A binder for this site on the CATRA-Associated Small Protein domain-containing protein from Actinomadura had to cover a helical surface of small alanines, a glycine, a leucine and a tyrosine while accommodating the acidic and basic side chains among them. Every effect on binding described here was a computational judgement of a predicted structure, and neither structures nor outcomes were measured.

Target sequence: MERWPETSVREELLDLLNEIPRWRLPDDRWDRTEQYLRALDDALAARDIAELDAAAAGVELCCARRVTRLGEPSTVPPPEPVLERVNQLIHALEPTAPETPEDPLPEPPPVPS

Starting nanobody, numbered sequentially like the target: QVQLQESGGGLVQAGGSLRLSCAASGRTSSIYSMGWFRKAPGKEREFVAAIILEIDYTYYADSVKGRFAFSRDNAKNTVYLQMNSLKPEDTAVYYCVANVDFGVRLGREDYYNYWGQGTQVTVSS

Backbone model:
Amino acid sequence: MERWPETSVREELLDLLNEIPRWRLPDDRWDRTEQYLRALDDALAARDIAELDAAAAGVELCCARRVTRLGEPSTVPPPEPVLERVNQLIHALEPTAPETPEDPLPEPPPVPS
Amino acid sequence: QVQLQESGGGLVQAGGSLRLSCAASGRTSSIYSMGWFRKAPGKEREFVAAIILEIDYTYYADSVKGRFAFSRDNAKNTVYLQMNSLKPEDTAVYYCVANVDFGVRLGREDYYNYWGQGTQVTVSS
Repeated sequence: MERWPETSVREELLDLLNEIPRWRLPDDRWDRTEQYLRALDDALAARDIAELDAAAAGVELCCARRVTRLGEPSTVPPPEPVLERVNQLIHALEPTAPETPEDPLPEPPPVPS
Repeated sequence: QVQLQESGGGLVQAGGSLRLSCAASGRTSSIYSMGWFRKAPGKEREFVAAIILEIDYTYYADSVKGRFAFSRDNAKNTVYLQMNSLKPEDTAVYYCVANVDFGVRLGREDYYNYWGQGTQVTVSS
């Protein structure tokens, strides 16, 4: 509801998600990382804490730095789809109240044409 | 397909220990997760424990956390549930379960494709 998941869980997830842009993994490990990130998104929508924990654990264990002392030359930074999902998840986990105070959007600017 | 065969059930005194085994056969390379559910008389079937094999991630129901331990022997396609500090309320038929699809919904009955026939555990006071 308004405070789900609770603040400590939300902060741990944000810490994890904010690290992902700095990871380097093999391509197939990025594929699995994206599957766990999708599962994380689904768990947030379902408000299921056990699924959320399992999905987060899956993301964390995909990190190459913990497993790869061999064969690391074939690692790459996150593909665009992974970064996009990470950004979407971070946005969903941010505090909701203060950052969107202006319902009245925008007159601003776009503009010209 | 996958077949699951439980063993190790029996009668044990409260405070005692028991180890359940579940041997998987058939297309075992397709197994993504394995776990245990239990059904006690007069109660709904409930989740006990599960593992996601590829990441060695284990998850336990709160009622058994700290007392039950999951382990596996990859060479034998077998998982084990070590049950310590057993209580009369642990009395149930214990079912081994497996899923061959990706997912993290480990506590849900309908997540698992395959079910063993069950083994009785009885804890006397």

The starting model relied on the binder's CDR2 (Glu54, Ile55, Tyr57, Tyr59) and CDR3 (Phe102, Val104, Arg105), with Tyr32 contributing from CDR1. Each trial was made from, and compared with, the best design so far, called the working design.

Trial 1 put threonine in place of Phe102, which packed against the target's Arg32, Gln35 and Tyr36, and histidine in place of Arg108, which grazed target Glu51. The modelled interface deteriorated sharply. No reliable pose emerged, perhaps because threonine could not cover the ring's footprint, though the swaps were not separated.

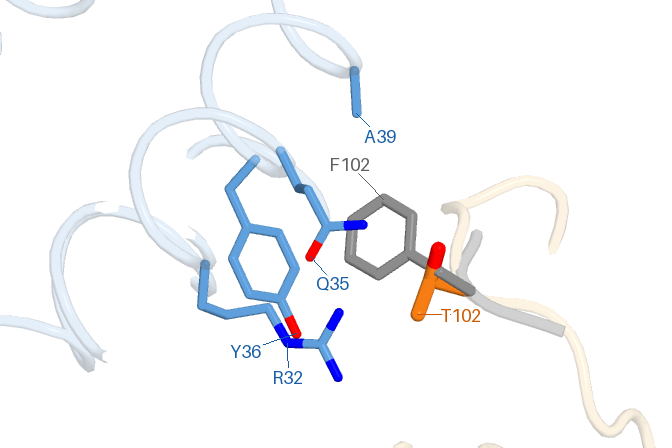
Threonine in place of Phe102, overlaid on the earlier pose by target Arg32, Gln35 and Tyr36, with the old side chain gray, the new orange and target residues blue. The close-ups each come from a single predicted structure, whose polar contacts are dashed; the text counts only contacts that most of the models share.

Trial 2 used phenylalanine in place of the binder's Tyr32, which hydrogen-bonded to target Tyr36. Predicted affinity increased, and this became the working design. The new ring only brushed target Arg32 and Tyr36, and binder Tyr57 lost a hydrogen bond to target Asp53, so the contacts did not explain the gain.

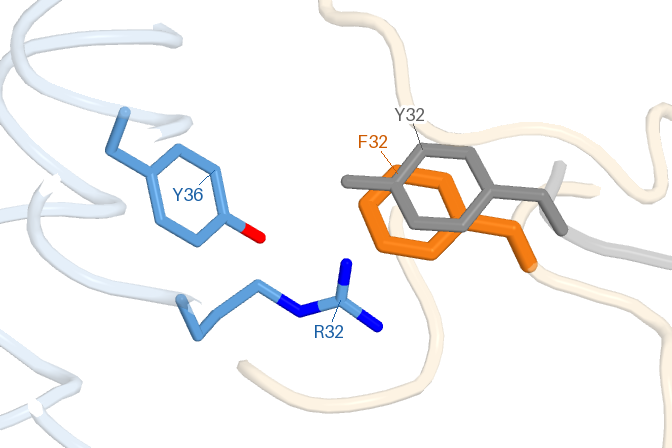
Phenylalanine in place of binder Tyr32, beside target Arg32 and Tyr36.

Trial 3 combined leucine in place of Phe102, whose contacts now included target Ala39, with phenylalanine in place of Arg105, which formed a salt bridge with target Glu51. Predicted affinity fell steeply, and the model found no dependable pose. Losing either the flat ring or the charge pair could have been responsible.

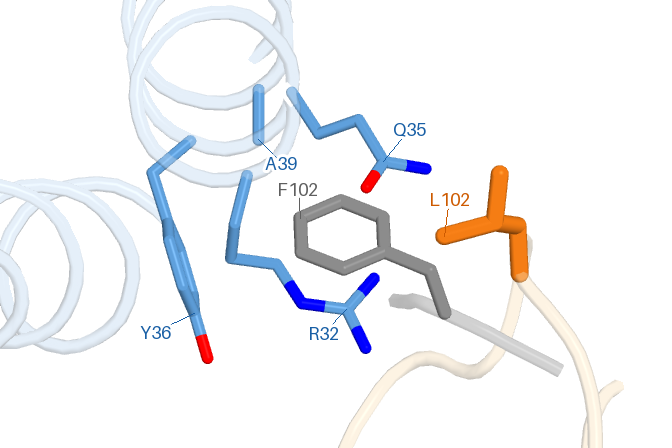
Leucine in place of Phe102, overlaid on the earlier pose by target Arg32, Gln35, Tyr36 and Ala39.

In trial 4, phenylalanine went in place of Tyr57, which lay against target Asp53, Ala54 and Ala57, and leucine again in place of Phe102. The modelled interface was far worse, with no trustworthy pose. The recurring leucine suggested that hydrophobicity alone was insufficient at binder position 102, although it was never tested singly.

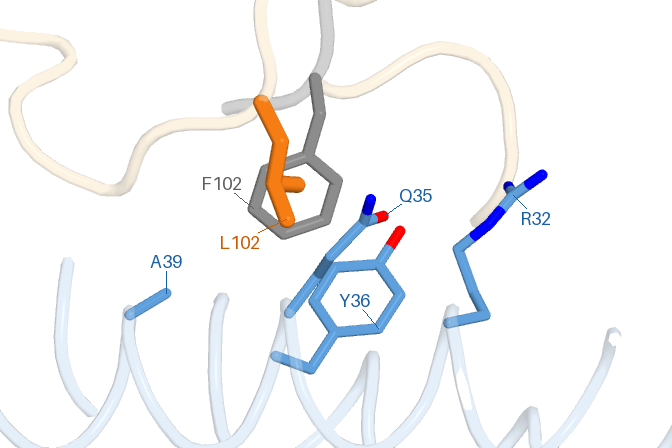
Leucine in place of Phe102, near target Arg32, Gln35, Tyr36 and Ala39.

Trial 5 introduced methionine in place of Tyr59, which rested on target Ala50, and lysine in place of Arg108, still barely reaching target Glu51. The modelled interface improved, and both swaps entered the working design. Methionine kept the Ala50 contact, lysine formed a salt bridge with Asp48 in a target loop, and binder Tyr57 regained its hydrogen bond to Asp53. The new charge pair plausibly helped, but neither swap could be credited alone.

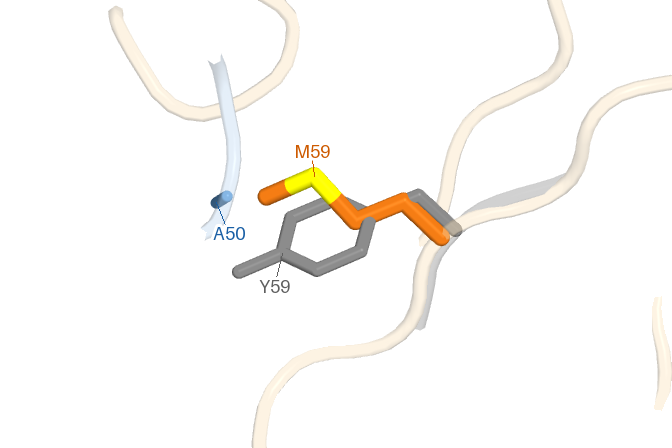
Methionine in place of Tyr59, next to target Ala50.

Trial 6 placed leucine in place of Glu54 and glutamate in place of Asp56. Binder Glu54 had packed and formed a salt bridge with target Arg32 and hydrogen-bonded to target Tyr36, while Asp56 had no steady contact. Predicted affinity decreased greatly. Leucine merely skimmed Arg32 and the new glutamate found no partner, pointing to the lost polar bonds as the likely cost.

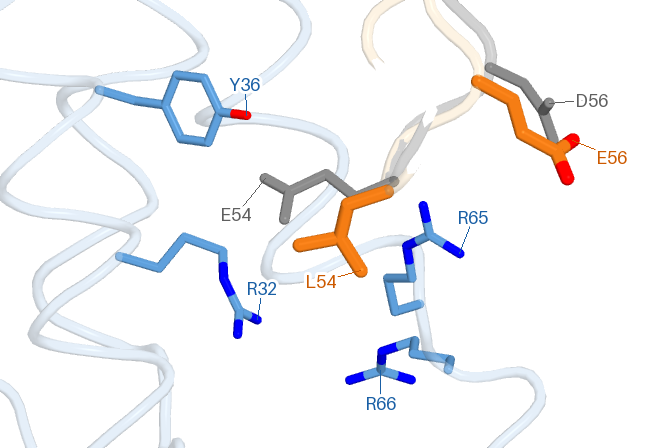
Leucine in place of Glu54 and glutamate in place of Asp56, with target Arg32, Tyr36, Arg65 and Arg66.

Trial 7 revisited that pair, with threonine in place of Glu54, the partner of target Arg32 and Tyr36, and serine in place of the unengaged Asp56. The modelled interface deteriorated. Threonine touched both target residues only lightly, and serine made no steady contact. A short, neutral side chain apparently could not supply glutamate's reach and charge.

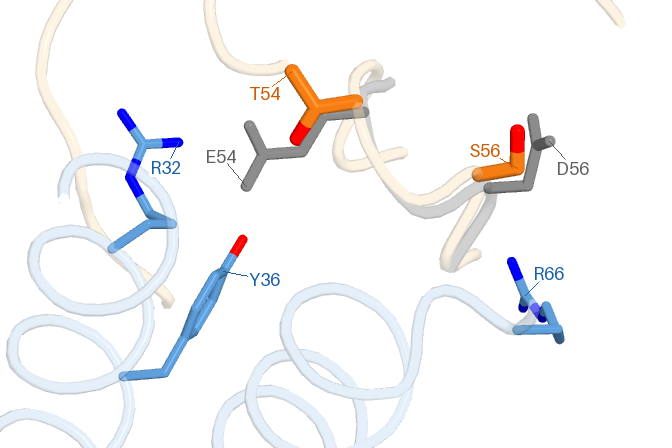
Threonine in place of Glu54 and serine in place of Asp56, with target Arg32, Tyr36 and Arg66.

Trial 8 restored tyrosine in place of Phe32, which brushed target Arg32 and Tyr36, and put phenylalanine in place of Arg105, by now simply packed against target Glu51. A large drop in predicted affinity followed. Tyrosine recovered its hydrogen bond to Tyr36, phenylalanine lay against Glu51, and binder Glu54 gained a backbone hydrogen bond with target Arg65. Those bonds probably could not offset undoing trial 2 and setting a nonpolar ring beside an acid.

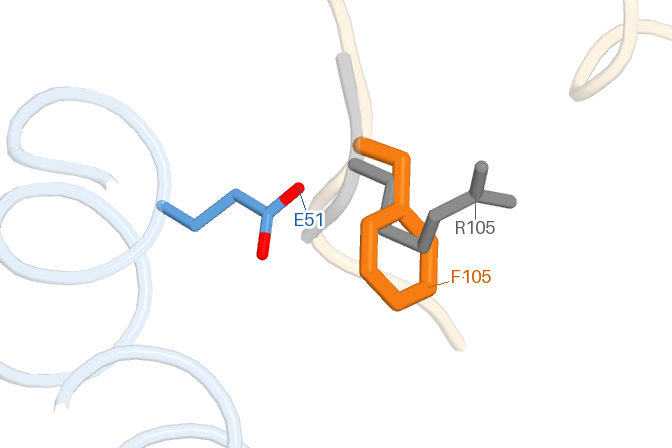
Phenylalanine in place of Arg105, beside target Glu51.

Trial 9 paired leucine in place of Glu54, bonded to target Arg32 and Tyr36, with lysine in place of Ile55, which packed against target Leu61. The modelled interface deteriorated badly and the pose became uncertain. Removing a salt bridge and bringing charge to a nonpolar contact were both plausible causes.

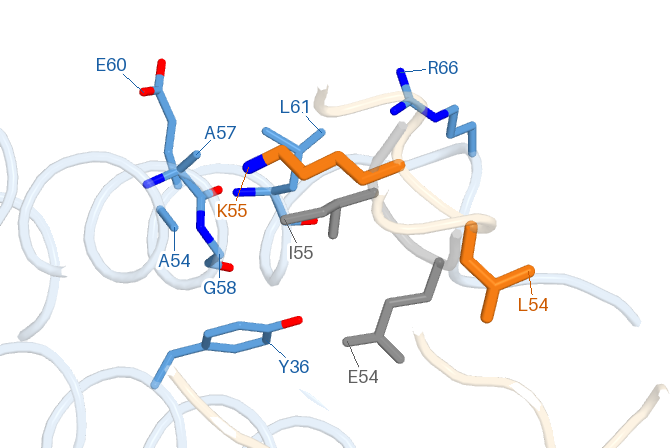
Lysine in place of Ile55 and leucine in place of Glu54, overlaid on the earlier pose near target Tyr36 and Leu61.

Trial 10 tested threonine in place of Tyr57, which hydrogen-bonded to target Asp53 and covered Ala54 and Ala57, and lysine in place of Arg105, the neighbour of target Glu51. Predicted affinity was much lower. Threonine packed only against Ala54, while lysine stayed on Glu51. Binder Ile55 gained contact with target Gly58, but binder Lys108 lost its salt bridge. Reduced coverage of the helix probably contributed.

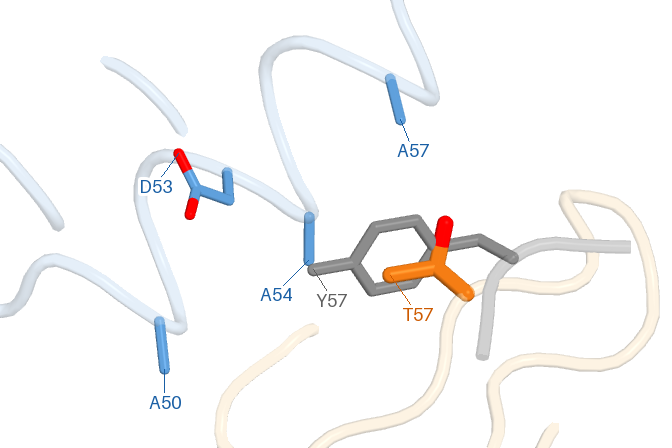
Threonine in place of Tyr57, by target Ala50, Asp53, Ala54 and Ala57.

Trial 11 brought tryptophan in place of Phe32 and leucine in place of Glu54. Both old residues met target Arg32 and Tyr36, the former only lightly. The modelled interface worsened greatly, leaving no convincing pose. Since every variant lacking Glu54 fared worse, the tryptophan's own effect remained unclear.

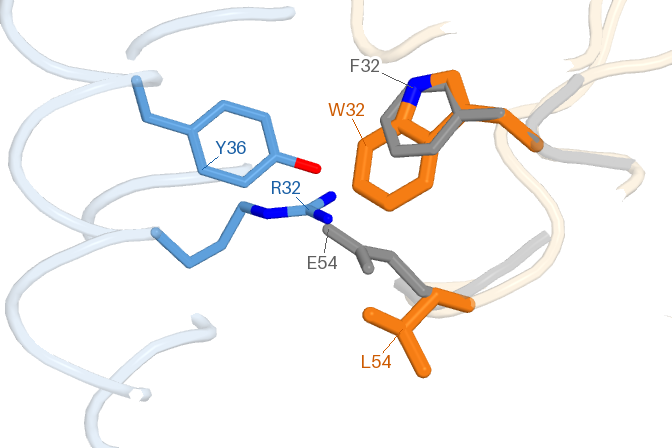
Leucine in place of Glu54 and tryptophan in place of Phe32, overlaid on the earlier pose by target Arg32 and Tyr36.

Trial 12 made one swap, tyrosine in place of Phe102, the ring set against target Arg32, Gln35, Tyr36 and Ala39. Predicted affinity plunged, and no pose was reliable. One added hydroxyl was enough, suggesting a snug spot with little room for extra bulk or polarity.

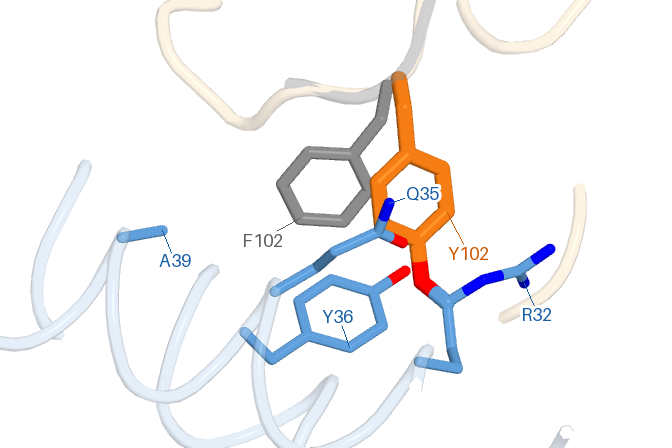
Tyrosine in place of Phe102, among target Arg32, Gln35, Tyr36 and Ala39.

Trial 13 set valine in place of Tyr57, which spanned target Asp53, Ala54 and Ala57, and glutamine in place of Lys108, the salt-bridge partner of target Asp48. The modelled interface suffered a large decline. Valine scarcely reached Ala57 and glutamine just grazed target Glu51, so the loss probably reflected both thinner packing and missing polar bonds.

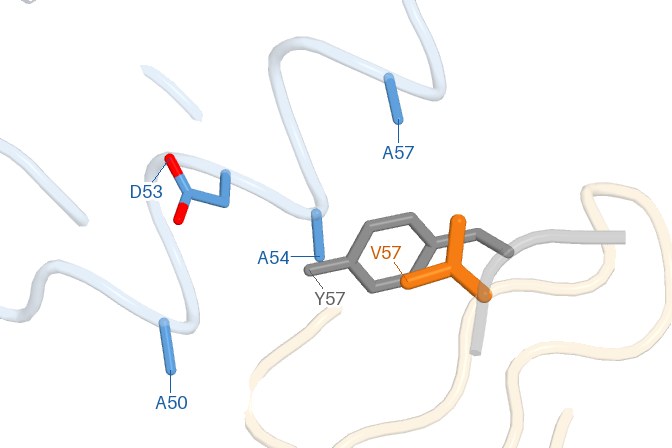
Valine in place of Tyr57, by target Ala50, Asp53, Ala54 and Ala57.

Trial 14 used alanine in place of Ile52, in faint contact with target Tyr36, and glutamate in place of Ile55, which leaned on target Leu61. Predicted affinity decreased sharply, with no settled pose. An acid may have been ill suited to the nonpolar contact, or alanine may have left CDR2 less supported.

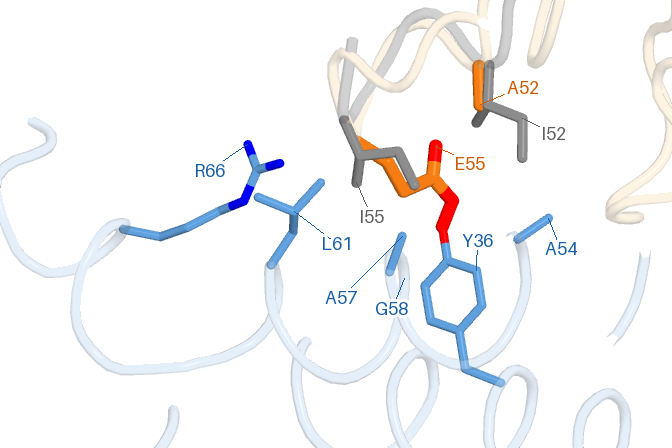
Glutamate in place of Ile55 and alanine in place of Ile52, near target Tyr36, Gly58 and Leu61.

Trial 15 put lysine in place of both Ile55, next to target Leu61, and Tyr57, over target Asp53, Ala54 and Ala57. The modelled interface deteriorated severely and gave no dependable pose. Two charges over a largely nonpolar stretch were probably costly, even with Asp53 nearby.

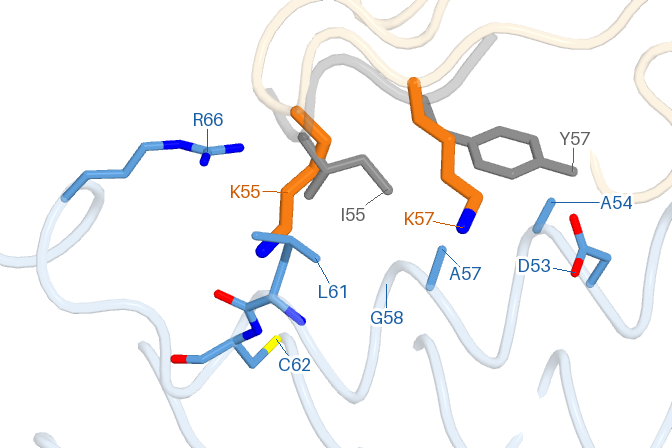
Lysine in place of Ile55 and Tyr57, overlaid on the earlier pose along target Asp53, Ala54, Ala57 and Leu61.

Trial 16 tried tryptophan in place of Met59, which packed against target Ala50. Predicted affinity decreased. Tryptophan kept that contact without adding another, so a smaller, flexible side chain may simply have fitted better.

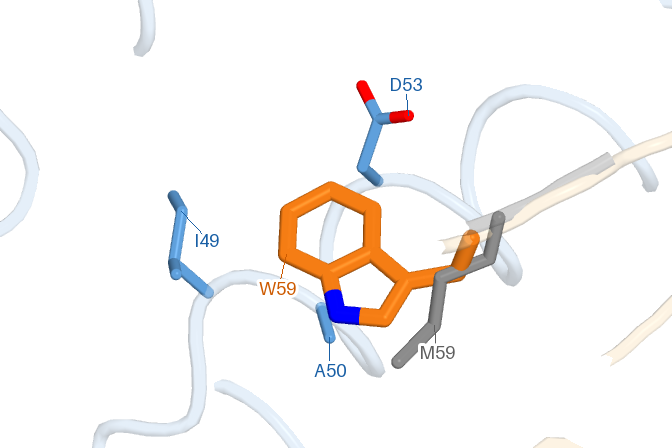
Tryptophan in place of Met59, near target Ile49, Ala50 and Asp53.

Trial 17 had valine in place of Ile55, the binder's contact with target Leu61. The modelled interface worsened. Valine still met Leu61 but, being one carbon smaller, presumably filled the space less well.

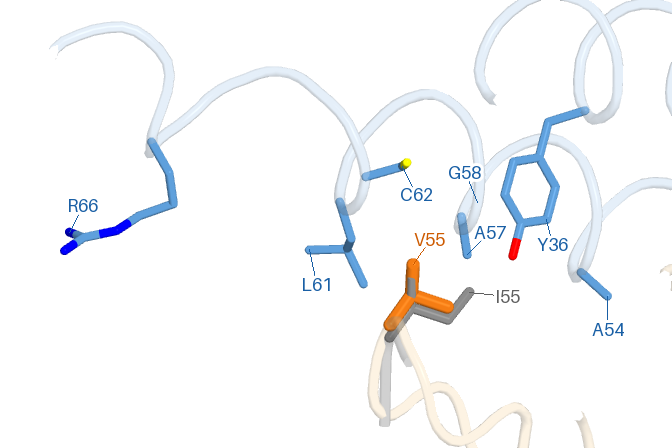
Valine in place of Ile55, near target Ala57, Gly58 and Leu61.

Trial 18 combined proline in place of Ile55, against target Leu61, with serine in place of Arg105, against target Glu51. Predicted affinity fell a long way. Proline packed against target Gly58 and Leu61, and serine hydrogen-bonded to Glu51. However, binder Glu54 and Tyr57 lost their hydrogen bonds and Lys108 its salt bridge, suggesting that the loops had shifted.

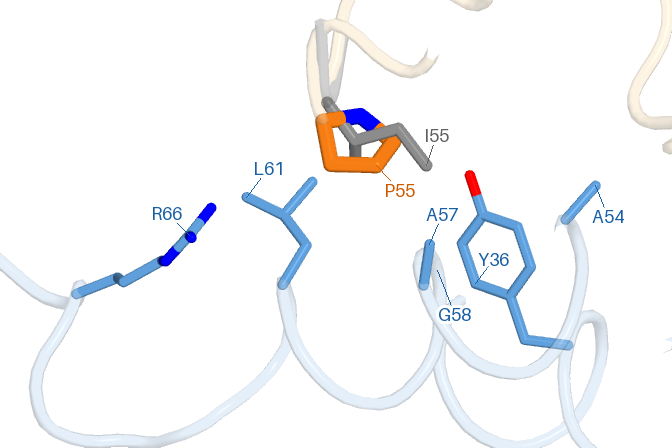
Proline in place of Ile55, near target Ala57, Gly58 and Leu61.

The best design overall came from trial 5 and carried Phe32, Met59 and Lys108. Its interface was confidently modelled, and its predicted affinity was far above that of the start.

Final sequence: QVQLQESGGGLVQAGGSLRLSCAASGRTSSIFSMGWFRKAPGKEREFVAAIILEIDYTMYADSVKGRFAFSRDNAKNTVYLQMNSLKPEDTAVYYCVANVDFGVRLGKEDYYNYWGQGTQVTVSS

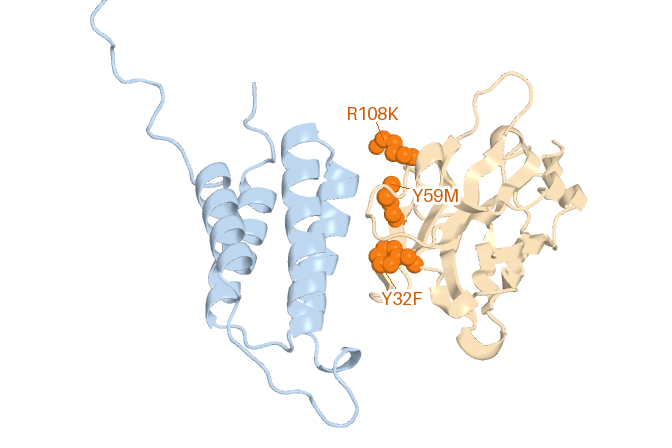
The final complex, with the target pale blue, the binder pale orange and side chains differing from the start as orange spheres.

The predictions favored a binder with nonpolar packing across the helices and polar partners for the target's charges. Binder Phe102 lay against target Arg32, Gln35, Tyr36 and Ala39, where even tyrosine was disfavored. Binder Val104, never varied, covered target Tyr36, Ala39, Glu51, Ala54 and Ala55. Target Leu61 was best met by isoleucine at binder position 55, and target Ala50 by methionine at 59. The favored polar pairings were binder Glu54 with target Arg32 and Tyr36, binder Tyr57 with target Asp53 and the alanines beside it, binder Arg105 with target Glu51, and binder Lys108 with target Asp48. At binder position 32, phenylalanine was preferred to tyrosine despite making fewer bonds.

In the binder, the predictions argued against replacing Phe102, shortening Ile55 or enlarging Met59 to tryptophan. On the less certain evidence of paired swaps, they also argued against neutralizing Glu54 or Arg105, shrinking Tyr57, and placing charge at position 55.